# Design review: a helical minibinder against a Thermus response regulator

The target is a response regulator from Thermus, possibly a single domain of the protein.

Target sequence: MRWAWVVDDSPERYEVLGLFLQSRWGVEAVRFSPEVPEDFGEAWVVSLDYHLAGCTALEALKRLPPERLAGRLYVVHSTAGLEATLLEDWLRKQGLEVIRYPYTLIRMEVRPKRRLGRSGPVQPPG

Starting binder, 66 residues: SREEVEEYRRQVAAFEAEWRYLEREADRLIREGITDEERLDRIYARLERVHRRLNEVYRELVRLLQ

Modelled complex:
Amino acid sequence: MRWAWVVDDSPERYEVLGLFLQSRWGVEAVRFSPEVPEDFGEAWVVSLDYHLAGCTALEALKRLPPERLAGRLYVVHSTAGLEATLLEDWLRKQGLEVIRYPYTLIRMEVRPKRRLGRSGPVQPPG
Amino acid sequence: SREEVEEYRRQVAAFEAEWRYLEREADRLIREGITDEERLDRIYARLERVHRRLNEVYRELVRLLQ
Repeated sequence: MRWAWVVDDSPERYEVLGLFLQSRWGVEAVRFSPEVPEDFGEAWVVSLDYHLAGCTALEALKRLPPERLAGRLYVVHSTAGLEATLLEDWLRKQGLEVIRYPYTLIRMEVRPKRRLGRSGPVQPPG
Repeated sequence: SREEVEEYRRQVAAFEAEWRYLEREADRLIREGITDEERLDRIYARLERVHRRLNEVYRELVRLLQ
């Protein structure tokens, strides 16, 4: 089963983030936590905010053994610009696949899809 | 290099202001409903462009500050 793990301490974002990951990478299940777990298990995609309640995602990920980070895509969905760039840079230096996709764009991408009310050009779904 | 950092910081400030403006506009339109999909798509495209520009500048800042 292909699944994703969302790390974000703002539960109001969970539905949007889950829908995005399901739509974009076809994951079949999404787990949510307010903190970086000790192990992401077999998650295919991990989506990260930078600022968490007790520490940053970067601090937490640095405490994990490198083998627990390997083998998956990381999405940095934080809008904290310079800090998100530091996280992205560090993950890439570990040899990991990383993209930046800020929550603002995610929220707009997963908005309700009732565009067919227009008679003009049809925009493809996200 | 302090001069370079200050220039990049000015660019960041300008792009972040544009980002915040576009965010507020998108939030207002989404709250009012989905009656202007073309406008929302244009805002999305502008946000995406600002995001790419910000990332370029942020990466230069990270490089210079390390």

The binder lays two helices against a mostly helical face of the target. In the middle, its Trp19, Ala26, Ile43, Tyr44, Leu47 and His51 gather around target Pro102, Thr104, Leu105 and Met108. At one end, binder Asp27 pairs with target Arg107, and binder Glu37 and Asp41 with Arg111. At the other, binder Tyr58 and Val62 cover target Gly81, Leu82, Thr85 and Leu86.

All structures and binding outcomes here are computed predictions, not measurements. Each mutant is compared with the parent, the best design up to that point. Substitutions always refer to the binder.

## Glu23Gly, Glu38Asp, Ile43Leu and Val62Asn

This mutant shows poorer predicted binding. Gly23 gives up the hydrogen bond to target Thr104, and polar Asn62 only grazes target Thr85 and Leu86, where valine sat snugly. Leu43 still meets target Met108, and position 38 stays out of contact. Positions 23 and 62 are the likelier causes, though neither is isolated.

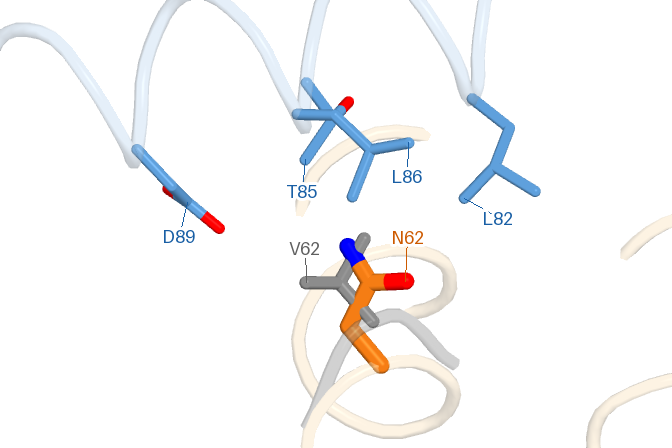
Val62Asn beside target Leu82, Thr85, Leu86 and Asp89, with the old side chain gray, the new one orange and the target's residues blue. Each close-up shows one of several predicted models, with close polar atoms joined by dashes; the text counts only contacts that most of the models share.

## Ala26Arg, Glu37Arg, Tyr44Leu and His51Leu

Predicted binding after these substitutions is sharply reduced, and no reliable pose emerges. In the parent, Ala26, Tyr44 and His51 line the patch around target Leu105 and Met108, while Glu37 pairs with target Arg111. Crowding at 26 and charge repulsion at 37 are plausible, but the effects cannot be separated.

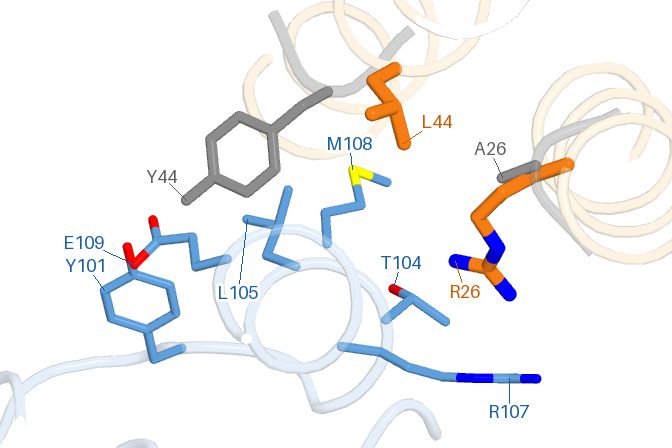
Tyr44Leu and Ala26Arg with target Tyr101, Thr104, Leu105, Arg107, Met108 and Glu109.

## Tyr44Leu

With Tyr44Leu alone, the modelled interaction is weakened. Tyrosine spans target Leu105, Met108 and Glu109, and hydrogen-bonds to Tyr101 and Glu109. Leucine reaches only Met108, and the salt bridge from binder Glu37 to target Arg111 also goes. The shorter side chain apparently cannot cover this surface.

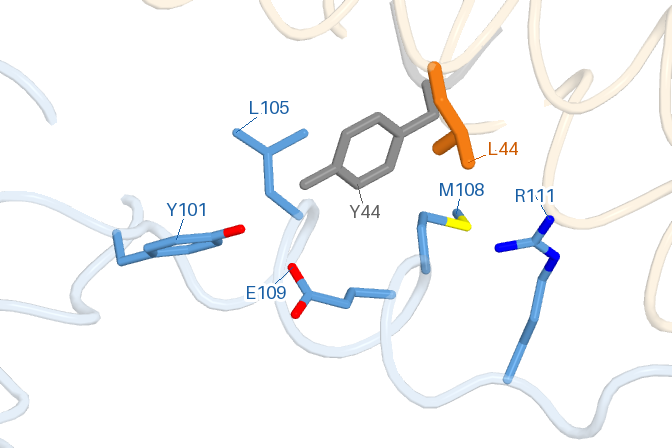
Tyr44Leu with target Tyr101, Leu105, Met108, Glu109 and Arg111.

## Leu47Ile

Under Leu47Ile, the interface is expected to become much weaker. Leucine rests against target Leu105, whereas isoleucine meets Met108 in a shifted pose. Binder Ala26 leaves Met108, and binder Glu37 and Leu40 leave target Arg111. Since the side chains are isomers, shape is the likely issue: isoleucine branches close to the backbone.

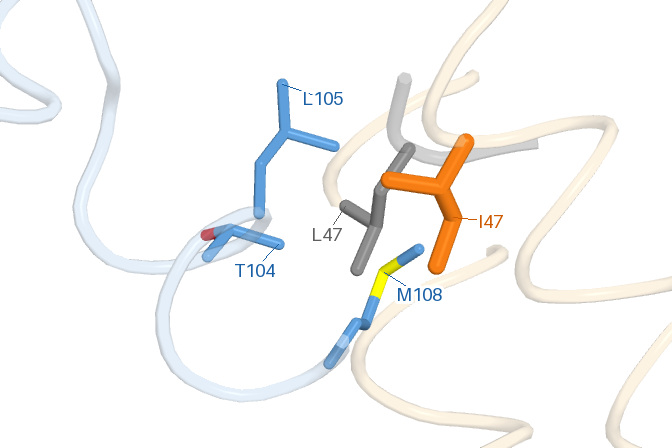
Leu47Ile with target Thr104, Leu105 and Met108.

## Asp41Ile

The Asp41Ile mutant shows poorer computed binding. Aspartate forms a salt bridge with target Arg111, while isoleucine finds no lasting partner. Binder Ile30 picks up contact with that arginine, but this seems not to repay the lost charge pair.

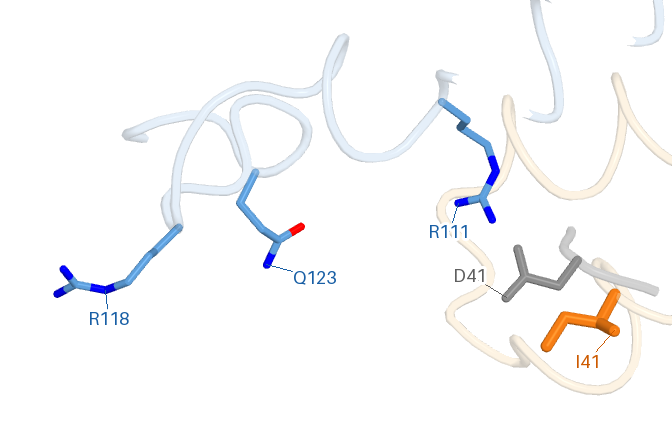
Asp41Ile with target Arg111, Arg118 and Gln123.

## Leu47Val

After Leu47Val, predicted binding falls steeply, leaving no dependable pose to inspect. Valine branches early, like isoleucine, and is shorter than leucine. Together the two mutants suggest that reaching target Leu105 takes leucine's particular shape, and that hydrophobicity alone is insufficient.

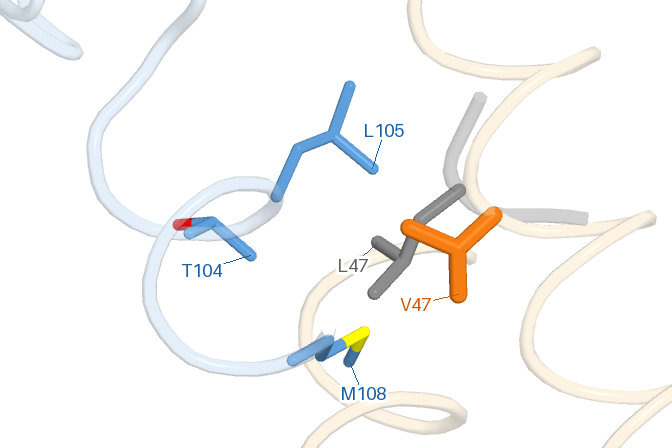
Leu47Val with target Thr104, Leu105 and Met108.

## Glu48Pro

In the Glu48Pro mutant, the predicted interaction is weakened. Both residues only brush target Leu105, but the pose moves, and binder Glu37, Leu40 and Asp41 all lose target Arg111. Proline cannot donate a backbone hydrogen bond, so it probably distorts the second helix.

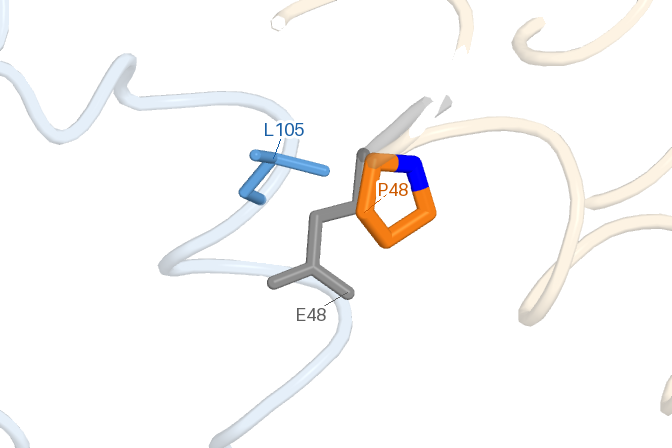
Glu48Pro beside target Leu105.

## Asp27Phe

Under Asp27Phe, the modelled interface becomes stronger. The salt bridge to target Arg107 gives way to a ring lying against both Thr104 and Arg107, and binder Ile30 gains contact with target Arg111. Arginine offers a hydrocarbon stem and a flat head, and covering it may be worth more here than an exposed charge pair. This mutant becomes the parent.

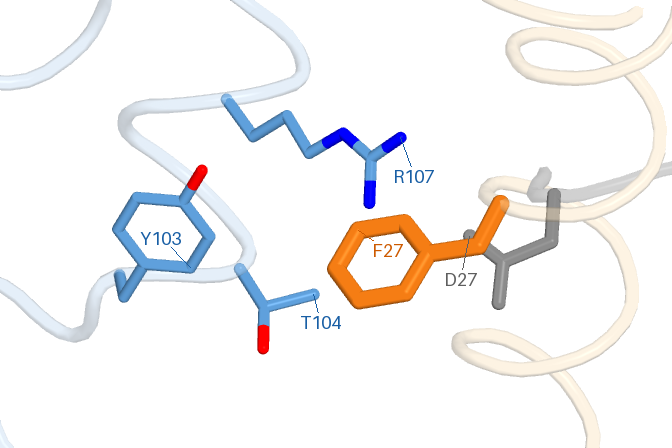
Asp27Phe with target Tyr103, Thr104 and Arg107.

## Glu23Pro, Ile30Trp, Asn55Gln and Arg59Pro

This mutant shows far poorer predicted binding. Pro23 loses the hydrogen bond to target Thr104, and Trp30 keeps target Arg111 but not Met108. Gln55 still bonds to target Arg100, while Pro59 just skims Thr85. Binder Phe27 also loses target Thr104, and binder Tyr44 loses Glu109. A proline in each helix is the probable cause, though it is not isolated.

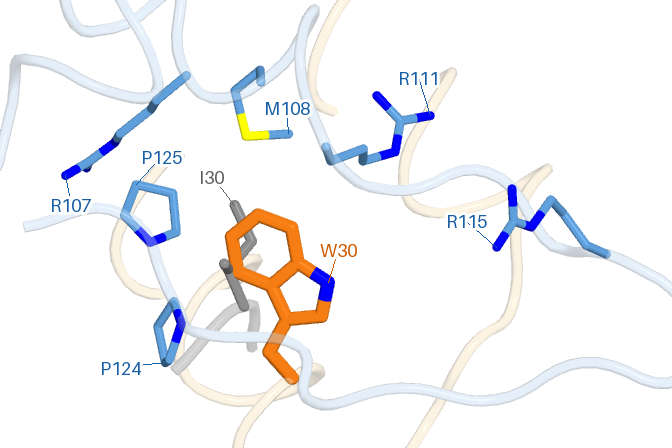
Ile30Trp with target Arg107, Met108, Arg111, Arg115, Pro124 and Pro125.

## Phe27Asp, Tyr44Leu, Asn55Ser and Val62Ile

Computed binding after these substitutions is greatly reduced. Asp27 trades the ring's contacts for the old salt bridge to target Arg107, and Leu44 again reaches only target Met108. Ser55 loses the hydrogen bond to target Arg100, although Ile62 extends across target Leu82, Thr85 and Leu86. The earlier single substitutions at 27 and 44 suggest that both contribute to the decline.

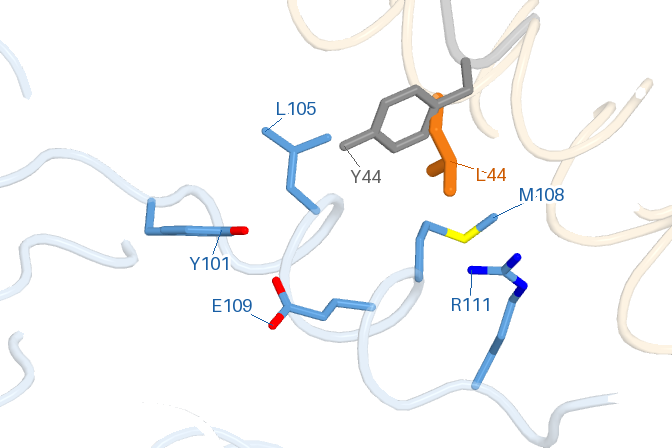
Tyr44Leu with target Tyr101, Leu105, Met108, Glu109 and Arg111.

## Leu40Glu

In the Leu40Glu mutant, the predicted interaction is preserved. Nonpolar contact with target Arg111 becomes a salt bridge, joined by a backbone hydrogen bond with target Arg114, while binder Ile30 moves from target Met108 to Arg107. The exchange appears roughly even, and the parent keeps Leu40.

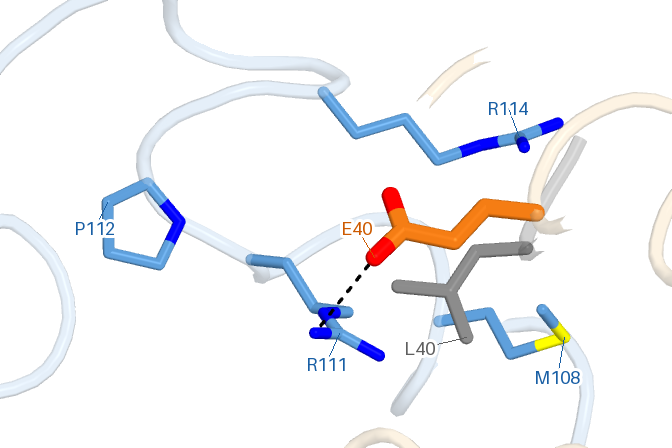
Leu40Glu with target Met108, Arg111, Pro112 and Arg114.

## Glu48Val, Asn55Gln, Tyr58Arg and Arg59Met

Under these substitutions, the interface is predicted to become stronger. Val48 settles against target Leu105, which glutamate hardly reached. Met59 lies on target Thr85 and Asp89 and removes a positive charge near target Arg92. Binder Val62 gains target Leu82, and binder Gln66 hydrogen-bonds to target Asp89 and Lys93.

There are apparent costs too. Gln55 loses the hydrogen bond to target Arg100, and Arg58, while keeping tyrosine's contacts with target Gly81, Leu82 and Thr85, brings a like charge near Arg100. No single substitution can take the credit, and the whole set passes into the new parent.

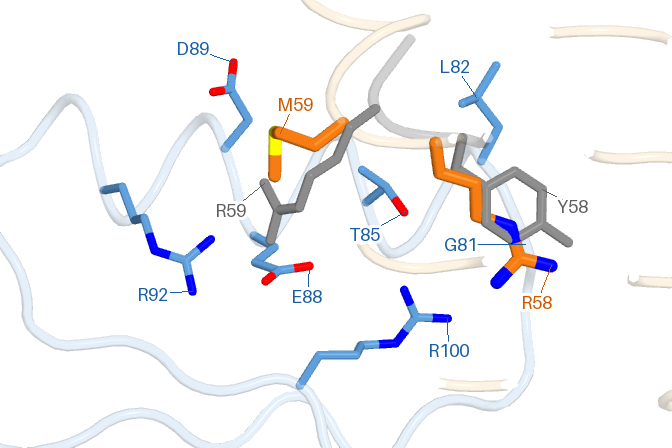
Tyr58Arg and Arg59Met with target Gly81, Leu82, Thr85, Glu88, Asp89, Arg92 and Arg100.

## Glu16Gln

The Glu16Gln mutant shows poorer modelled binding. Glutamate only grazes target Gly81, and glutamine makes no consistent contact. So small a contact change does not explain the result.

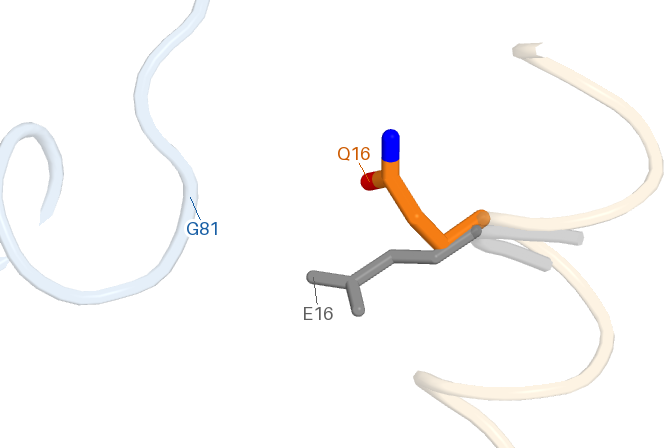
Glu16Gln beside target Gly81.

## Ile43Gln

Predicted binding after Ile43Gln is essentially unchanged. Isoleucine is only marginally in touch with target Met108 in this parent, and the longer glutamine leans against it. The position seems to tolerate a polar residue, but Ile43 stays.

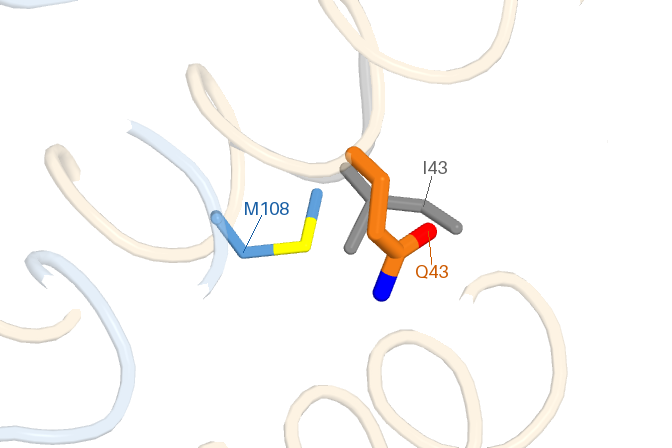
Ile43Gln beside target Met108, with the old binder laid onto the new pose.

## Leu64Ala

In the Leu64Ala mutant, the computed interaction is maintained. Neither side chain engages the target steadily, which fits the neutral result. The parent retains Leu64.

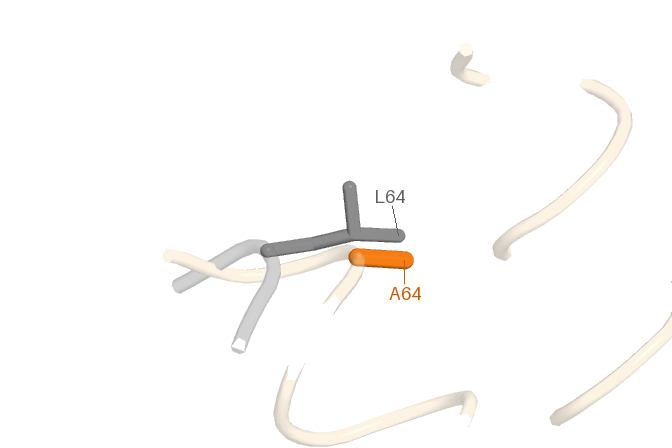
Leu64Ala, with no target residue close enough to draw.

## Tyr44Phe

Under Tyr44Phe, the predicted interface is neither stronger nor weaker. Phenylalanine loses target Glu109, including the hydrogen bond, but still covers Leu105 and Met108. Leucine lost Leu105 and fared worse in an earlier parent, so the ring's reach seems to matter more than the hydroxyl. Tyr44 remains.

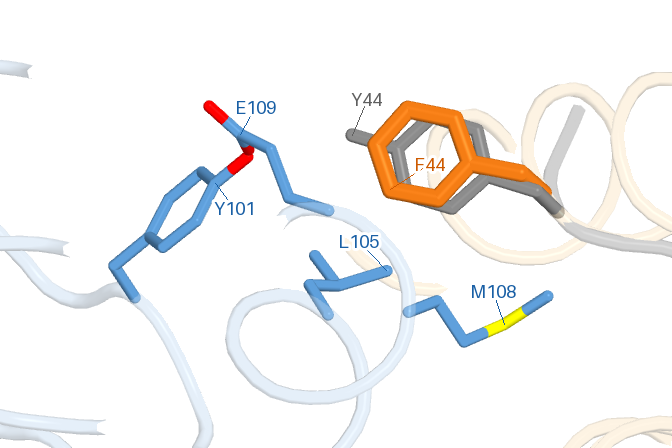
Tyr44Phe with target Tyr101, Leu105, Met108 and Glu109.

## Trp19Phe, Ala26Tyr, Ile30Asn and Gln55Trp

This mutant shows much poorer predicted binding and has no trustworthy pose. In the parent, Trp19 covers target Pro102, Thr104 and Leu105, Ala26 and Ile30 flank target Met108, and Gln55 is peripheral. Both mutants that enlarge Ala26 lack a reliable pose, hinting at limited room, but both carry other substitutions that could be responsible.

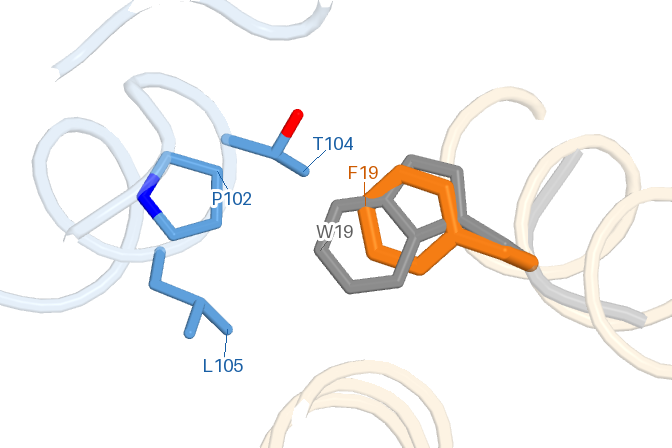
Trp19Phe with target Pro102, Thr104 and Leu105, the mutant laid onto the earlier design's pose.

## Arg53Lys

Modelled binding after Arg53Lys is about the same. The substitution keeps the positive charge at a position with no persistent target contact, and it is not carried forward.

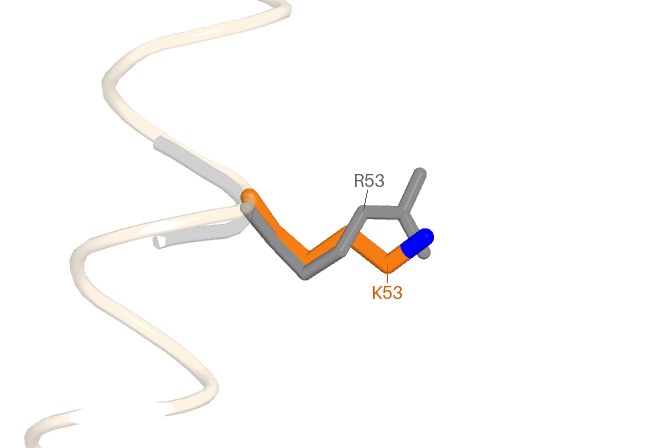
Arg53Lys, with no target residue near enough to draw.

## Thr35Ala, Tyr44Phe, Met59Arg and Glu60Ala

With these substitutions, the predicted interaction is preserved. Ala35, in the binder's loop, gains contact with target Arg114, while Phe44 again gives up Glu109. Arg59 exchanges methionine's contacts for a salt bridge to target Glu88, close to the like charge of Arg92. Position 60 stays out of contact, and binder Val48 slips off target Leu105. Gains and losses may cancel, and the parent stands.

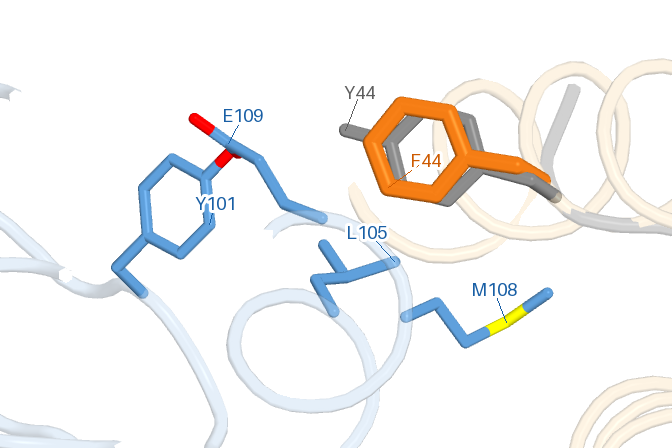
Tyr44Phe with target Tyr101, Leu105, Met108 and Glu109.

## The final design and what the target wants

The best design carries Asp27Phe, Glu48Val, Asn55Gln, Tyr58Arg and Arg59Met. It is predicted to bind far better than the start, with a confidently modelled interface.

Final sequence: SREEVEEYRRQVAAFEAEWRYLEREAFRLIREGITDEERLDRIYARLVRVHRRLQEVRMELVRLLQ

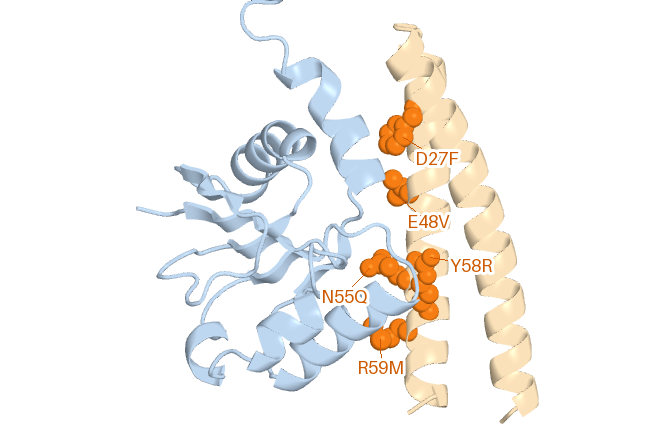
The final complex, with the target pale blue, the binder pale orange and side chains that differ from the start as orange spheres.

The predictions favor close, largely nonpolar coverage of target Pro102, Thr104, Leu105, Arg107 and Met108. The clearest preferences on the binder are leucine at 47, an aromatic ring at 44, and phenylalanine over aspartate at 27. Around these, the best design uses Trp19, Val48 and His51 against target Leu105, small Ala26 and nonpolar Ile30 against Met108, and Glu23 to hydrogen-bond with Thr104. These supporting choices are not tested individually.

At the other end, the favored design covers target Leu82, Thr85 and Leu86 with binder Arg58, Met59 and Val62, while Gln66 supplies hydrogen bonds to target Asp89 and Lys93. Positions 40, 43, 53 and 64 tolerate the substitutions tried.

The predictions argue against isoleucine or valine at 47, leucine at 44, proline within the helices and, less certainly, bulk at 26. They also favor keeping Asp41, which faces target Arg111 in the starting design, and Glu16, although its contacts do not show why.